Target: RNA pyrophosphohydrolase from Bacillota.

Target sequence: MFIRKSARALLINSENKILLFKFKFPEIQGEKVLWVTPGGGVEEHETFEQALKRELFEETGLVFNSIGSWVWTKEVIFNGTKGDFISYERYYLVKSNNVDISFENMTLNEVRTLNGFKWWSIDELLSSSEEFFTQQVGKLLLEIILGSLPNSPINIC

Starting minibinder sequence: EEENYVVIFPLKGGIIINAAIDKDDYELIKDAREKIADLDEDEEPSEEDVQAVLDAMKEVYEKKYGEPYEADDEAEFYRMYNNGNSGNFLRPIR

Modelled complex:
């Protein structure tokens, strides 16, 4: 079974807001809109952290010399017509005081699929009716902000 | 006709839309923005100059999406323009 690896950032600013992108992607039953973290696929010769630094530069223009703790794992099995594969994502805590992000490296396709972004407060995450990459993003992020980091990455769904 | 440019639309609620637009729409916003694009960091644009940019953006947004442009707070909006020394807000697609 093939494993598709991705590195994701819980990119948090000095106001404890998290950056999420509004992502449109196709499904069998039509388009789905989902708020997702910055990040993307790990290339064959990259570590998760190397991939995350590259993806953050591509998607936000921000440069990071170091990545924070790996705090969450999301693993989903997809059953496809050409065989099953595992989507395996690692989420890293990343802090930035710079809220001005750059899209200079986005292509036309990226502009069309990343159909917006927002810095979300925890209160907004807890009260929103929007669909997020995990429905418990507000609760889990609040625990991190309050200093309740787990001893090892937790599995999210 | 071709959408070779990008503009950022700040909406109420802190949502930022990245929109592909054509050259005519790009020029409309660019022309309106020129009065505030050259201001020093200590200078504030007039309310009239800010409104001119908002009107241009409203025209482009409503043409593209067919719905009202509910722009973000006026102060946040013009801060984005004052930070626009980069090509991030309104630019050609590479």
């Amino acid at each position: 079974m093939f494993i598709r690896k991705s590195a994701r950032a819980l990119l948090i600013n000095s106001e404890n807001k998290i950056l999420l992108f509004k992502f449109k992607f196709p499904e069998i039953q039509g388009e789905k809109v989902l708020w997702v973290t910055p990040g993307g696929g790990v290339e064959e010769h990259e570590t998760f952290e190397q991939a995350l630094k590259r993806e953050l530069f591509e998607e936000t223009g921000l440069v990071f010399n170091s990545i924070g703790s790996w705090v969450w794992t999301k693993e989903v099995i997809f059953n496809g017509t050409k065989g099953d594969f595992i989507s395996y994502e690692r989420y890293y805590l990343v802090k930035s005081n710079n809220v001005d992000i750059s899209f200079e490296n986005m292509t036309l396709n990226e502009v069309r699929t990343l159909n917006g972004f927002k810095w979300w407060s925890i209160d907004e995450l807890l009260s929103s009716s929007e669909e997020f990459f995990t429905q418990q993003v507000g609760k889990l992020l609040l625990e991190i902000i309050l200093g309740s980091l787990p001893n090892s990455p937790i599995n999210i769904c | 006709e071709e959408e070779n440019y990008v503009v950022i639309f700040p909406l109420k609620g802190g949502i930022i839309i990245n929109a592909a637009i054509d050259k005519d729409d790009y020029e409309l916003i660019k022309d309106a923005r020129e009065k505030i694009a050259d201001l020093d960091e200590d200078e504030e644009p007039s309310e009239e100059d800010v409104q001119a940019v908002l009107d241009a953006m409203k025209e482009v947004y409503e043409k593209k999406y067919g719905e009202p442009y509910e722009a973000d707070d006026e102060a946040e909006f013009y801060r984005m323009y004052n930070n626009g020394n980069s090509g991030n807000f309104l630019r050609p697609i590479r």

All structures and binding effects described here are computed predictions, not measurements.

## Step 1: positions 14 and 94

G14→E and R94→A make the starting design a poorer predicted binder, so it remains the template. Neither version settles into a reliable position on the target, leaving no contacts to explain the difference.

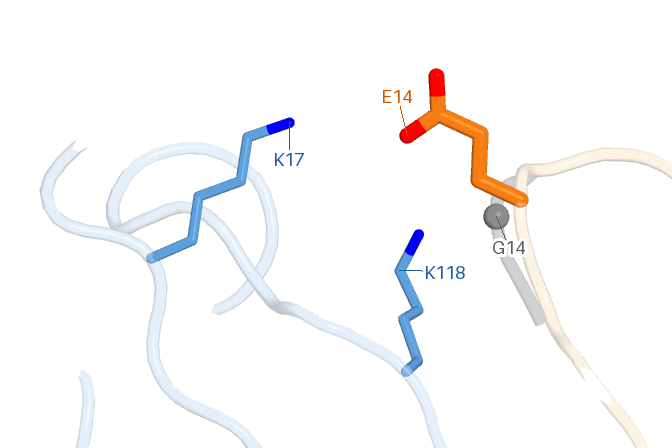
G14→E near target K17 and K118, with the old side chain in gray, the new one in orange and target residues in blue. In every panel, a dashed line is a polar contact in that particular model; only those that persist from model to model count as bonds in the text.

## Step 2: position 15

I15→E is expected to enhance affinity and enters the template. The binder now docks in a defined way, with E15, on its second strand, forming a salt bridge to target K22 and resting against target W35. Glutamate offers a charge for the lysine and methylene groups for the ring, and engaging this patch probably helps locate the strand.

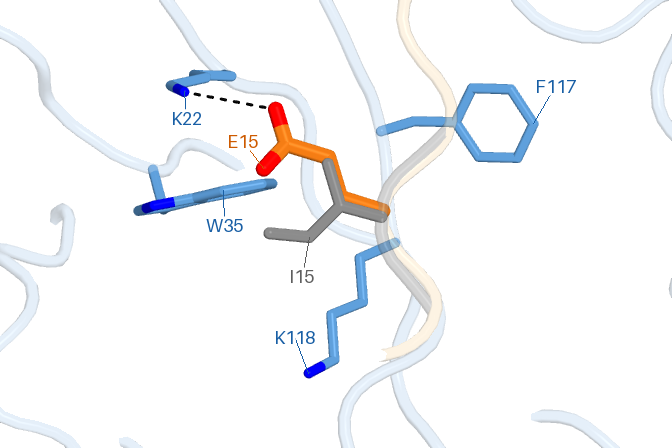
I15→E with target K22, W35, F117 and K118.

## Step 3: positions 13, 17, 18 and 91

With G13→V, I17→Q, N18→S and R91→Y, predicted binding is much weaker, and the template stands. In the template, binder G13 and N18 form backbone hydrogen bonds to target K118 and N115, respectively. Binder N18 and R91 also lie against target F103, while binder I17 only grazes the surface. The mutant has no dependable docking position, and no single mutation can be blamed.

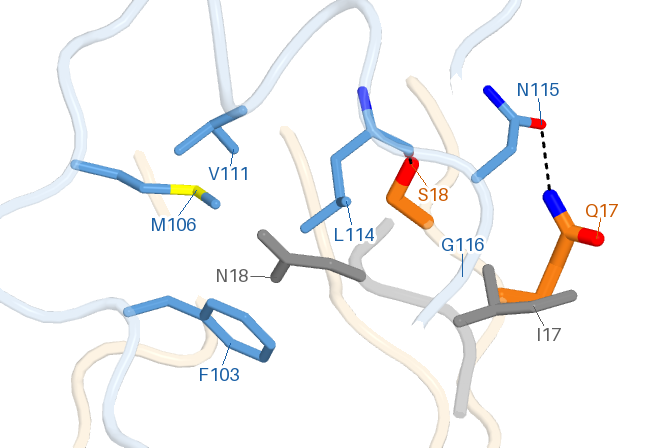
N18→S and I17→Q with target F103, N115, G116 and nearby residues.

## Step 4: positions 16 and 80

I16→N and M80→L give a better predicted binder, and both are kept. Binder N16 retains isoleucine's backbone hydrogen bond and packing with target F117, while loop position 80 makes no lasting contact in either form. Binder I8 and N18 now also reach F117, and N18 packs against target N115, so the benefit may come from closer seating of the strands.

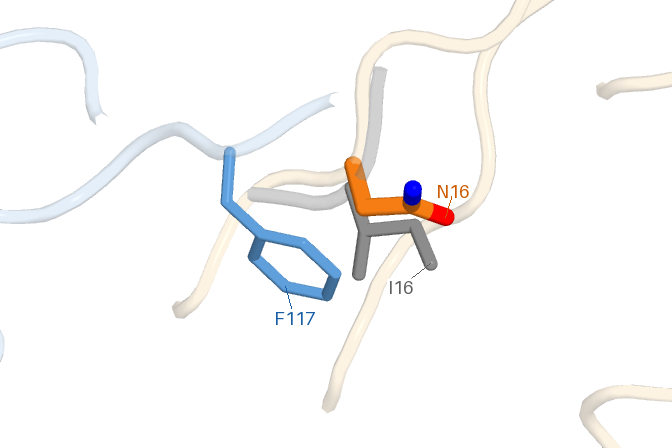
I16→N beside target F117.

## Step 5: position 20

A20→F is predicted to destabilize the complex and is dropped. Alanine only brushes target L108 and R112, whereas phenylalanine presses against both and V111. Binder N18 gains a hydrogen bond to target L114 but loses its packing on N115 and F117, and binder R79 loses a salt bridge to target D100. The bulky ring may win its contacts at the expense of the rest of the strand.

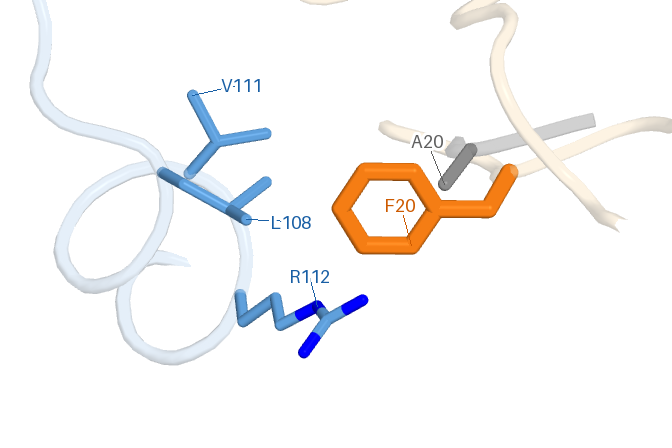
A20→F with target L108, V111 and R112.

## Step 6: positions 8, 18 and 76

Predicted affinity is higher with I8→L, N18→I and E76→K, which together form the new template. Binder I18 keeps the backbone bond to target N115 and extends its packing from F103, N115 and F117 to M106 and G116. A nonpolar side chain plausibly suits this largely hydrophobic patch, although its effect is not isolated. Binder position 8 keeps the same partners, and position 76 has no steady ones.

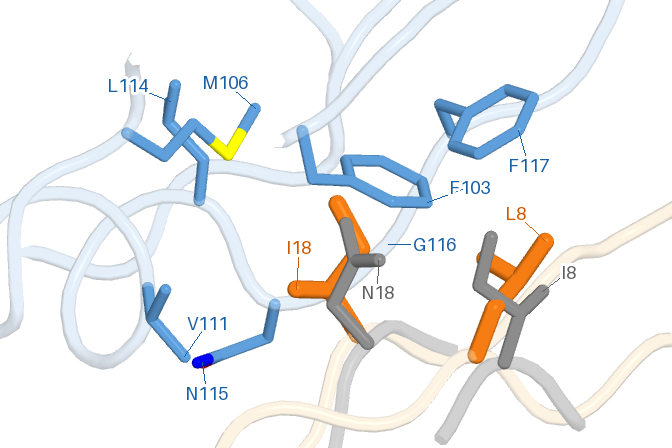
N18→I and I8→L with target residues including F103, M106, N115 and F117.

## Step 7: positions 4, 8, 64 and 93

N4→L, L8→I, K64→R and I93→V are predicted to stabilize the complex and are carried forward. Binder L4 picks up target L108, while position 93 lets go of T107 and L108. Binder I8 still meets target F103 and F117, and R64 stays unengaged.

The binder shifts, and its R91 loses its contacts. In exchange, binder E2 forms a salt bridge to target R112, and binder R79 and Y81 hydrogen-bond to the target backbone at I101 and F103, respectively. The gain may reflect this whole rearrangement.

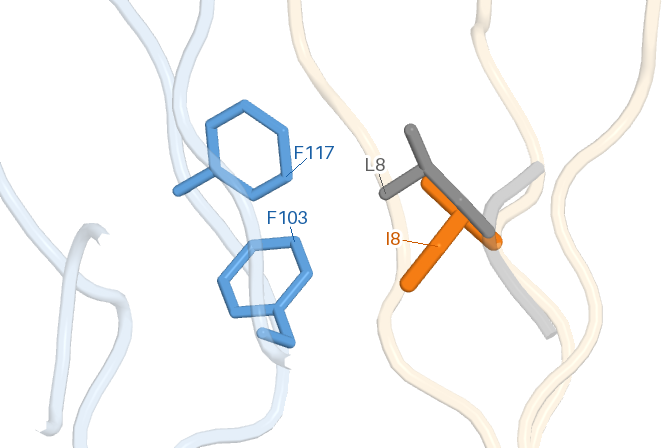
L8→I with target F103 and F117.

## Step 8: positions 4, 14 and 81

L4→F, G14→M and Y81→H yield a far poorer predicted binder and are discarded. Binder F4 adds contact with target T107, and position 14 remains peripheral. Binder H81, however, loses tyrosine's hydrogen bond and packing at target F103 and E104, perhaps because it is shorter. The binder also moves, breaking the backbone bond between its N88 and target L108.

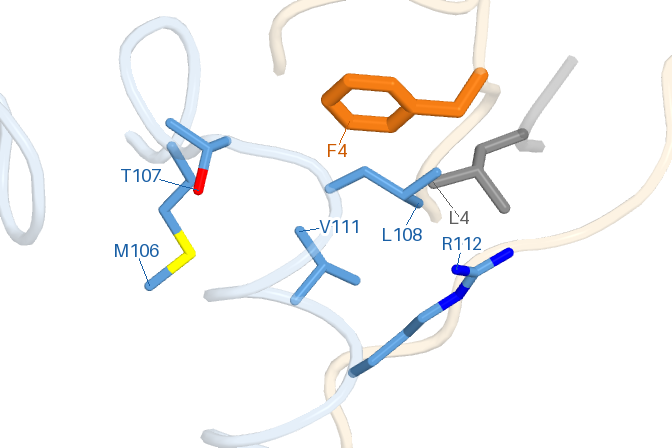
L4→F with target T107, L108, V111 and neighbors.

## Step 9: position 91

R91→K leaves predicted affinity essentially unchanged, and the template keeps arginine. Neither side chain holds on to the target in the current arrangement, which fits a neutral exchange of positive residues in a loop.

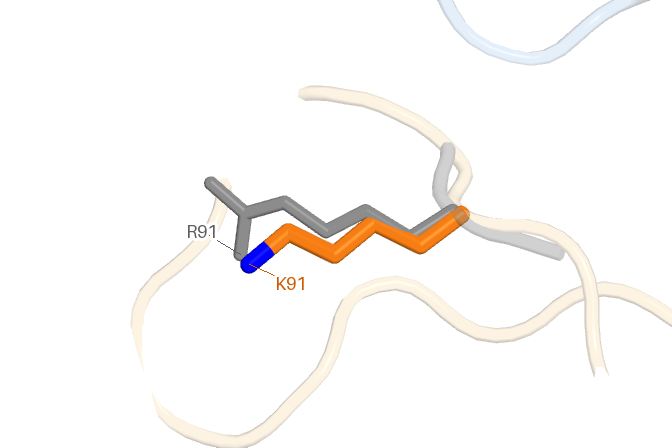
R91→K, with no target residue near enough to show.

## Step 10: positions 6, 13 and 81

V6→I, G13→Q and Y81→L are expected to reduce affinity and are not adopted. On the binder's first strand, I6 gains packing against target F103 and V111, while loop residue Q13 preserves the backbone bond to target K118. Binder L81, with neither ring nor hydroxyl, loses tyrosine's contacts. The binder shifts, and its E2, R79 and N88 lose polar links to the target. The parallel with step 8 suggests that Y81 matters, though neither step tests it alone.

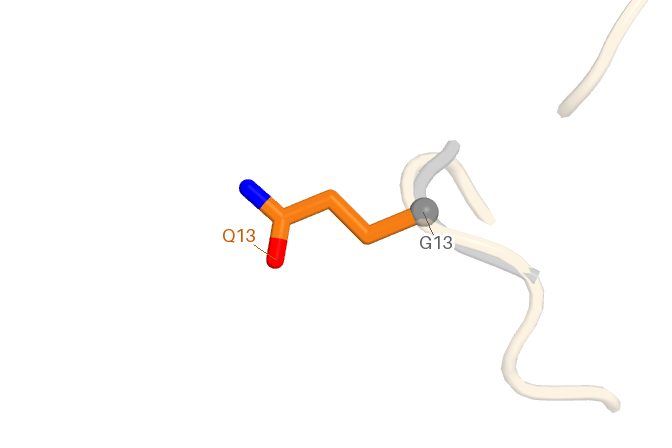
G13→Q, with no target residue within drawing range.

## Step 11: positions 17 and 71

Predicted binding is stronger with I17→N and A71→L, and both join the template. Binder N17 only skims target K22, N115 and G116, and position 71 has no stable contact, so direct interactions explain little. The effect may be indirect: binder N16 gains a hydrogen bond to the backbone of target F117, and binder Y78 now leans on that residue.

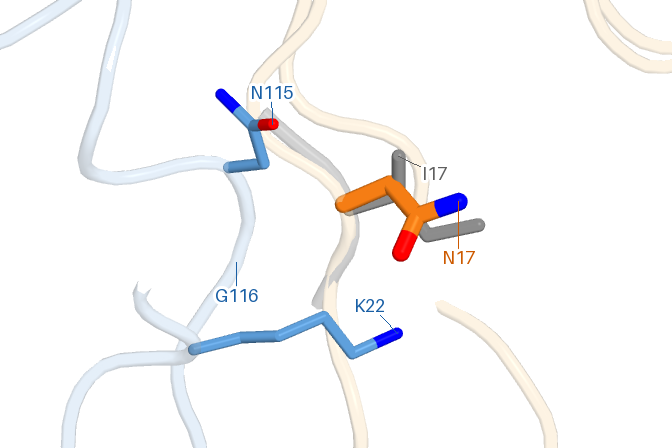
I17→N with target K22, N115 and G116.

## Step 12: position 78

Y78→I lowers predicted affinity, so tyrosine stays. From its binder loop, Y78 touches target F117, a contact that isoleucine does not maintain. The shorter, branched side chain probably lacks the reach of the aromatic ring.

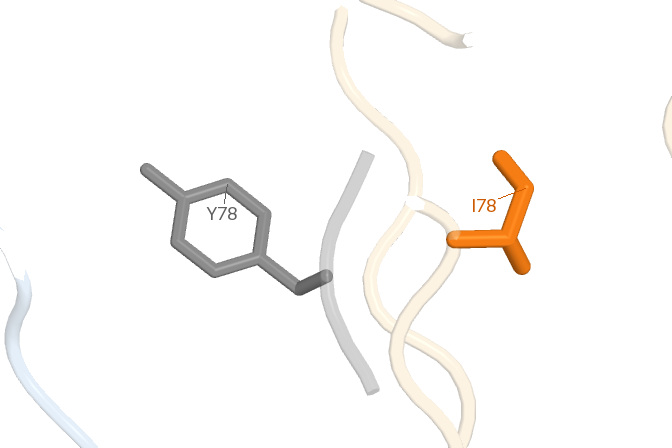
Y78→I, with the old binder overlaid on the new pose and no target residue close enough to draw.

## Step 13: positions 18 and 89

I18→N and F89→V are predicted to destabilize the complex greatly, and neither is retained. Binder N18 keeps the backbone bond to target N115 and adds a hydrogen bond to L114, but gives up packing on F21, G116 and F117. Binder V89 loses target N105, and binder Y81, N83 and N88 lose interactions too. The result agrees with a hydrophobic preference at position 18, although V89 may share the cost.

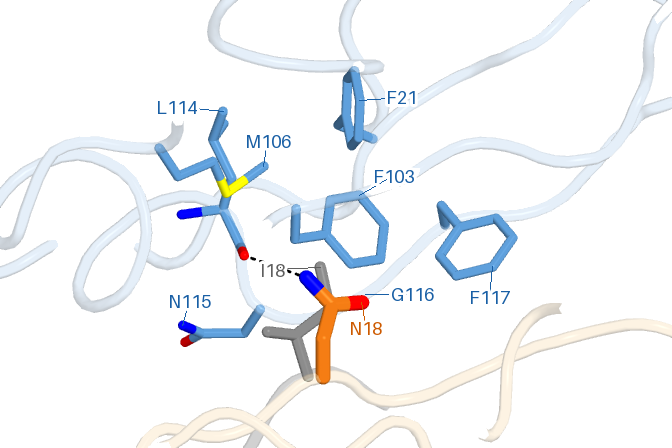
I18→N with target residues including F21, F103, L114 and F117.

## Step 14: positions 18 and 78

Predicted affinity is far lower with I18→V and Y78→K, leaving the template as it is. The smaller binder V18 no longer packs against target F21 or N115, and binder K78 loses target F117. As the binder shifts, its Y81 comes away from target F103. Thinner coverage of these phenylalanines is a likely cause, with each mutation's share unknown.

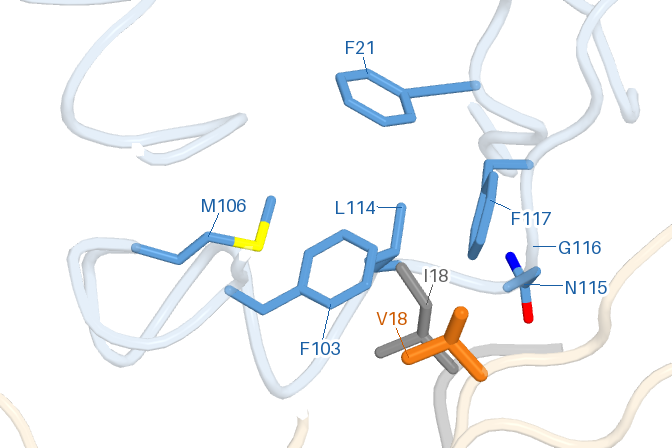
I18→V with target residues including F21, F103, N115 and F117.

## Step 15: positions 1 and 90

E1→D and L90→R are expected to reduce affinity sharply and are set aside. Binder position 1 is unengaged either way. Binder L90 nestles against target F103, M106 and V111 and pairs with the M106 backbone, all of which arginine forfeits. The binder moves, and its Y78 and Y81 lose contacts. Placing a charge at this nonpolar patch is the likelier cause.

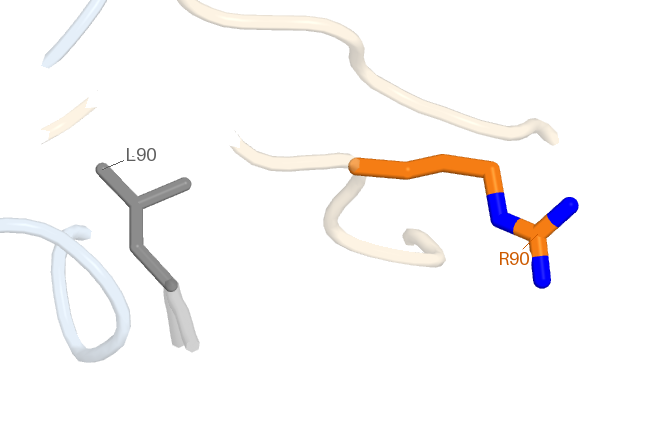
L90→R, with the old binder superimposed on the new pose and no target residue near enough to appear.

## Step 16: positions 4, 15 and 16

With L4→M, E15→F and N16→S, predicted binding is about the same, and the template is unchanged. Binder F15 trades the salt bridge to target K22 for packing on K118 and W120, while keeping W35. Binder M4 adds target R112, and binder S16 retains the backbone pairing with target F117 but not the extra hydrogen bond. Gains and losses may cancel.

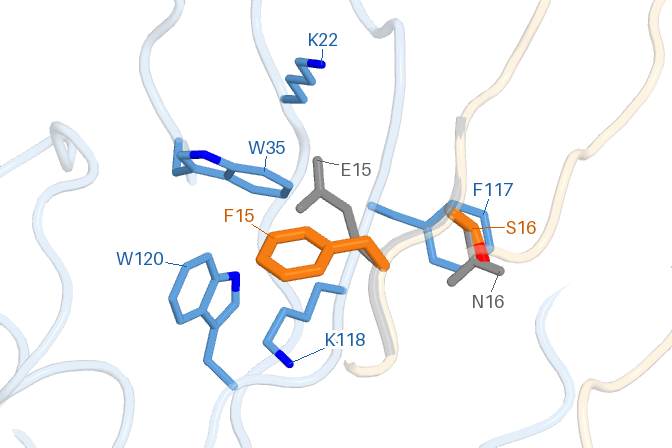
E15→F and N16→S with target K22, W35, F117, K118 and W120.

## Final design

The best design is the template from step 11, a far better predicted binder than the start, with a confidently modelled interface. It carries N4→L, I15→E, I16→N, I17→N, N18→I, K64→R, A71→L, E76→K, M80→L and I93→V.

Final sequence: EEELYVVIFPLKGGENNIAAIDKDDYELIKDAREKIADLDEDEEPSEEDVQAVLDAMKEVYEKRYGEPYELDDEAKFYRLYNNGNSGNFLRPVR

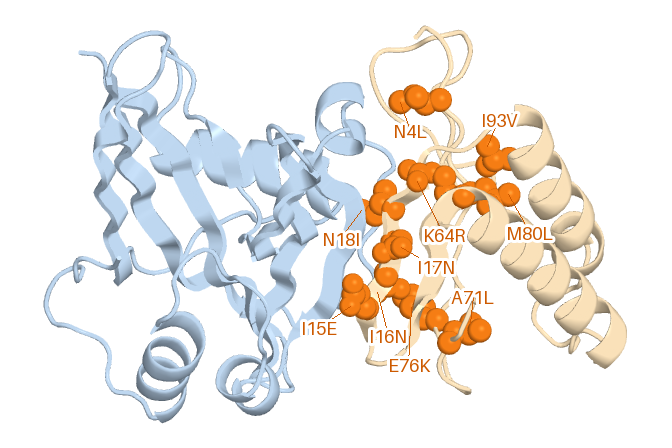
The final complex, with the target in pale blue, the binder in pale orange and side chains that differ from the start as orange spheres.

## What this target wants

The predictions favor a binder strand whose backbone pairs with target F117 and N115 through positions 16 and 18. Isoleucine at 18 covers target F21, F103 and F117, and designs with smaller or polar residues there fare worse, always alongside other mutations. At binder position 15, glutamate facing target K22 and W35 improves on isoleucine by itself, though phenylalanine appears tolerated in combination.

The binder's loops complete the modelled interface. The favored residues are Y78 against target F117, Y81 hydrogen-bonded to the backbone of target F103, and hydrophobic L90 against target F103, M106 and V111. Around these, binder L4 covers target L108 and V111, binder N88 pairs with the backbone of target L108, and binder K76 forms a salt bridge to target D100.

The predictions argue against a charge at binder position 90, a bulky ring at 20, and replacing the tyrosines at 78 and 81. They do not reward extra local packing when it comes at the cost of established contacts elsewhere.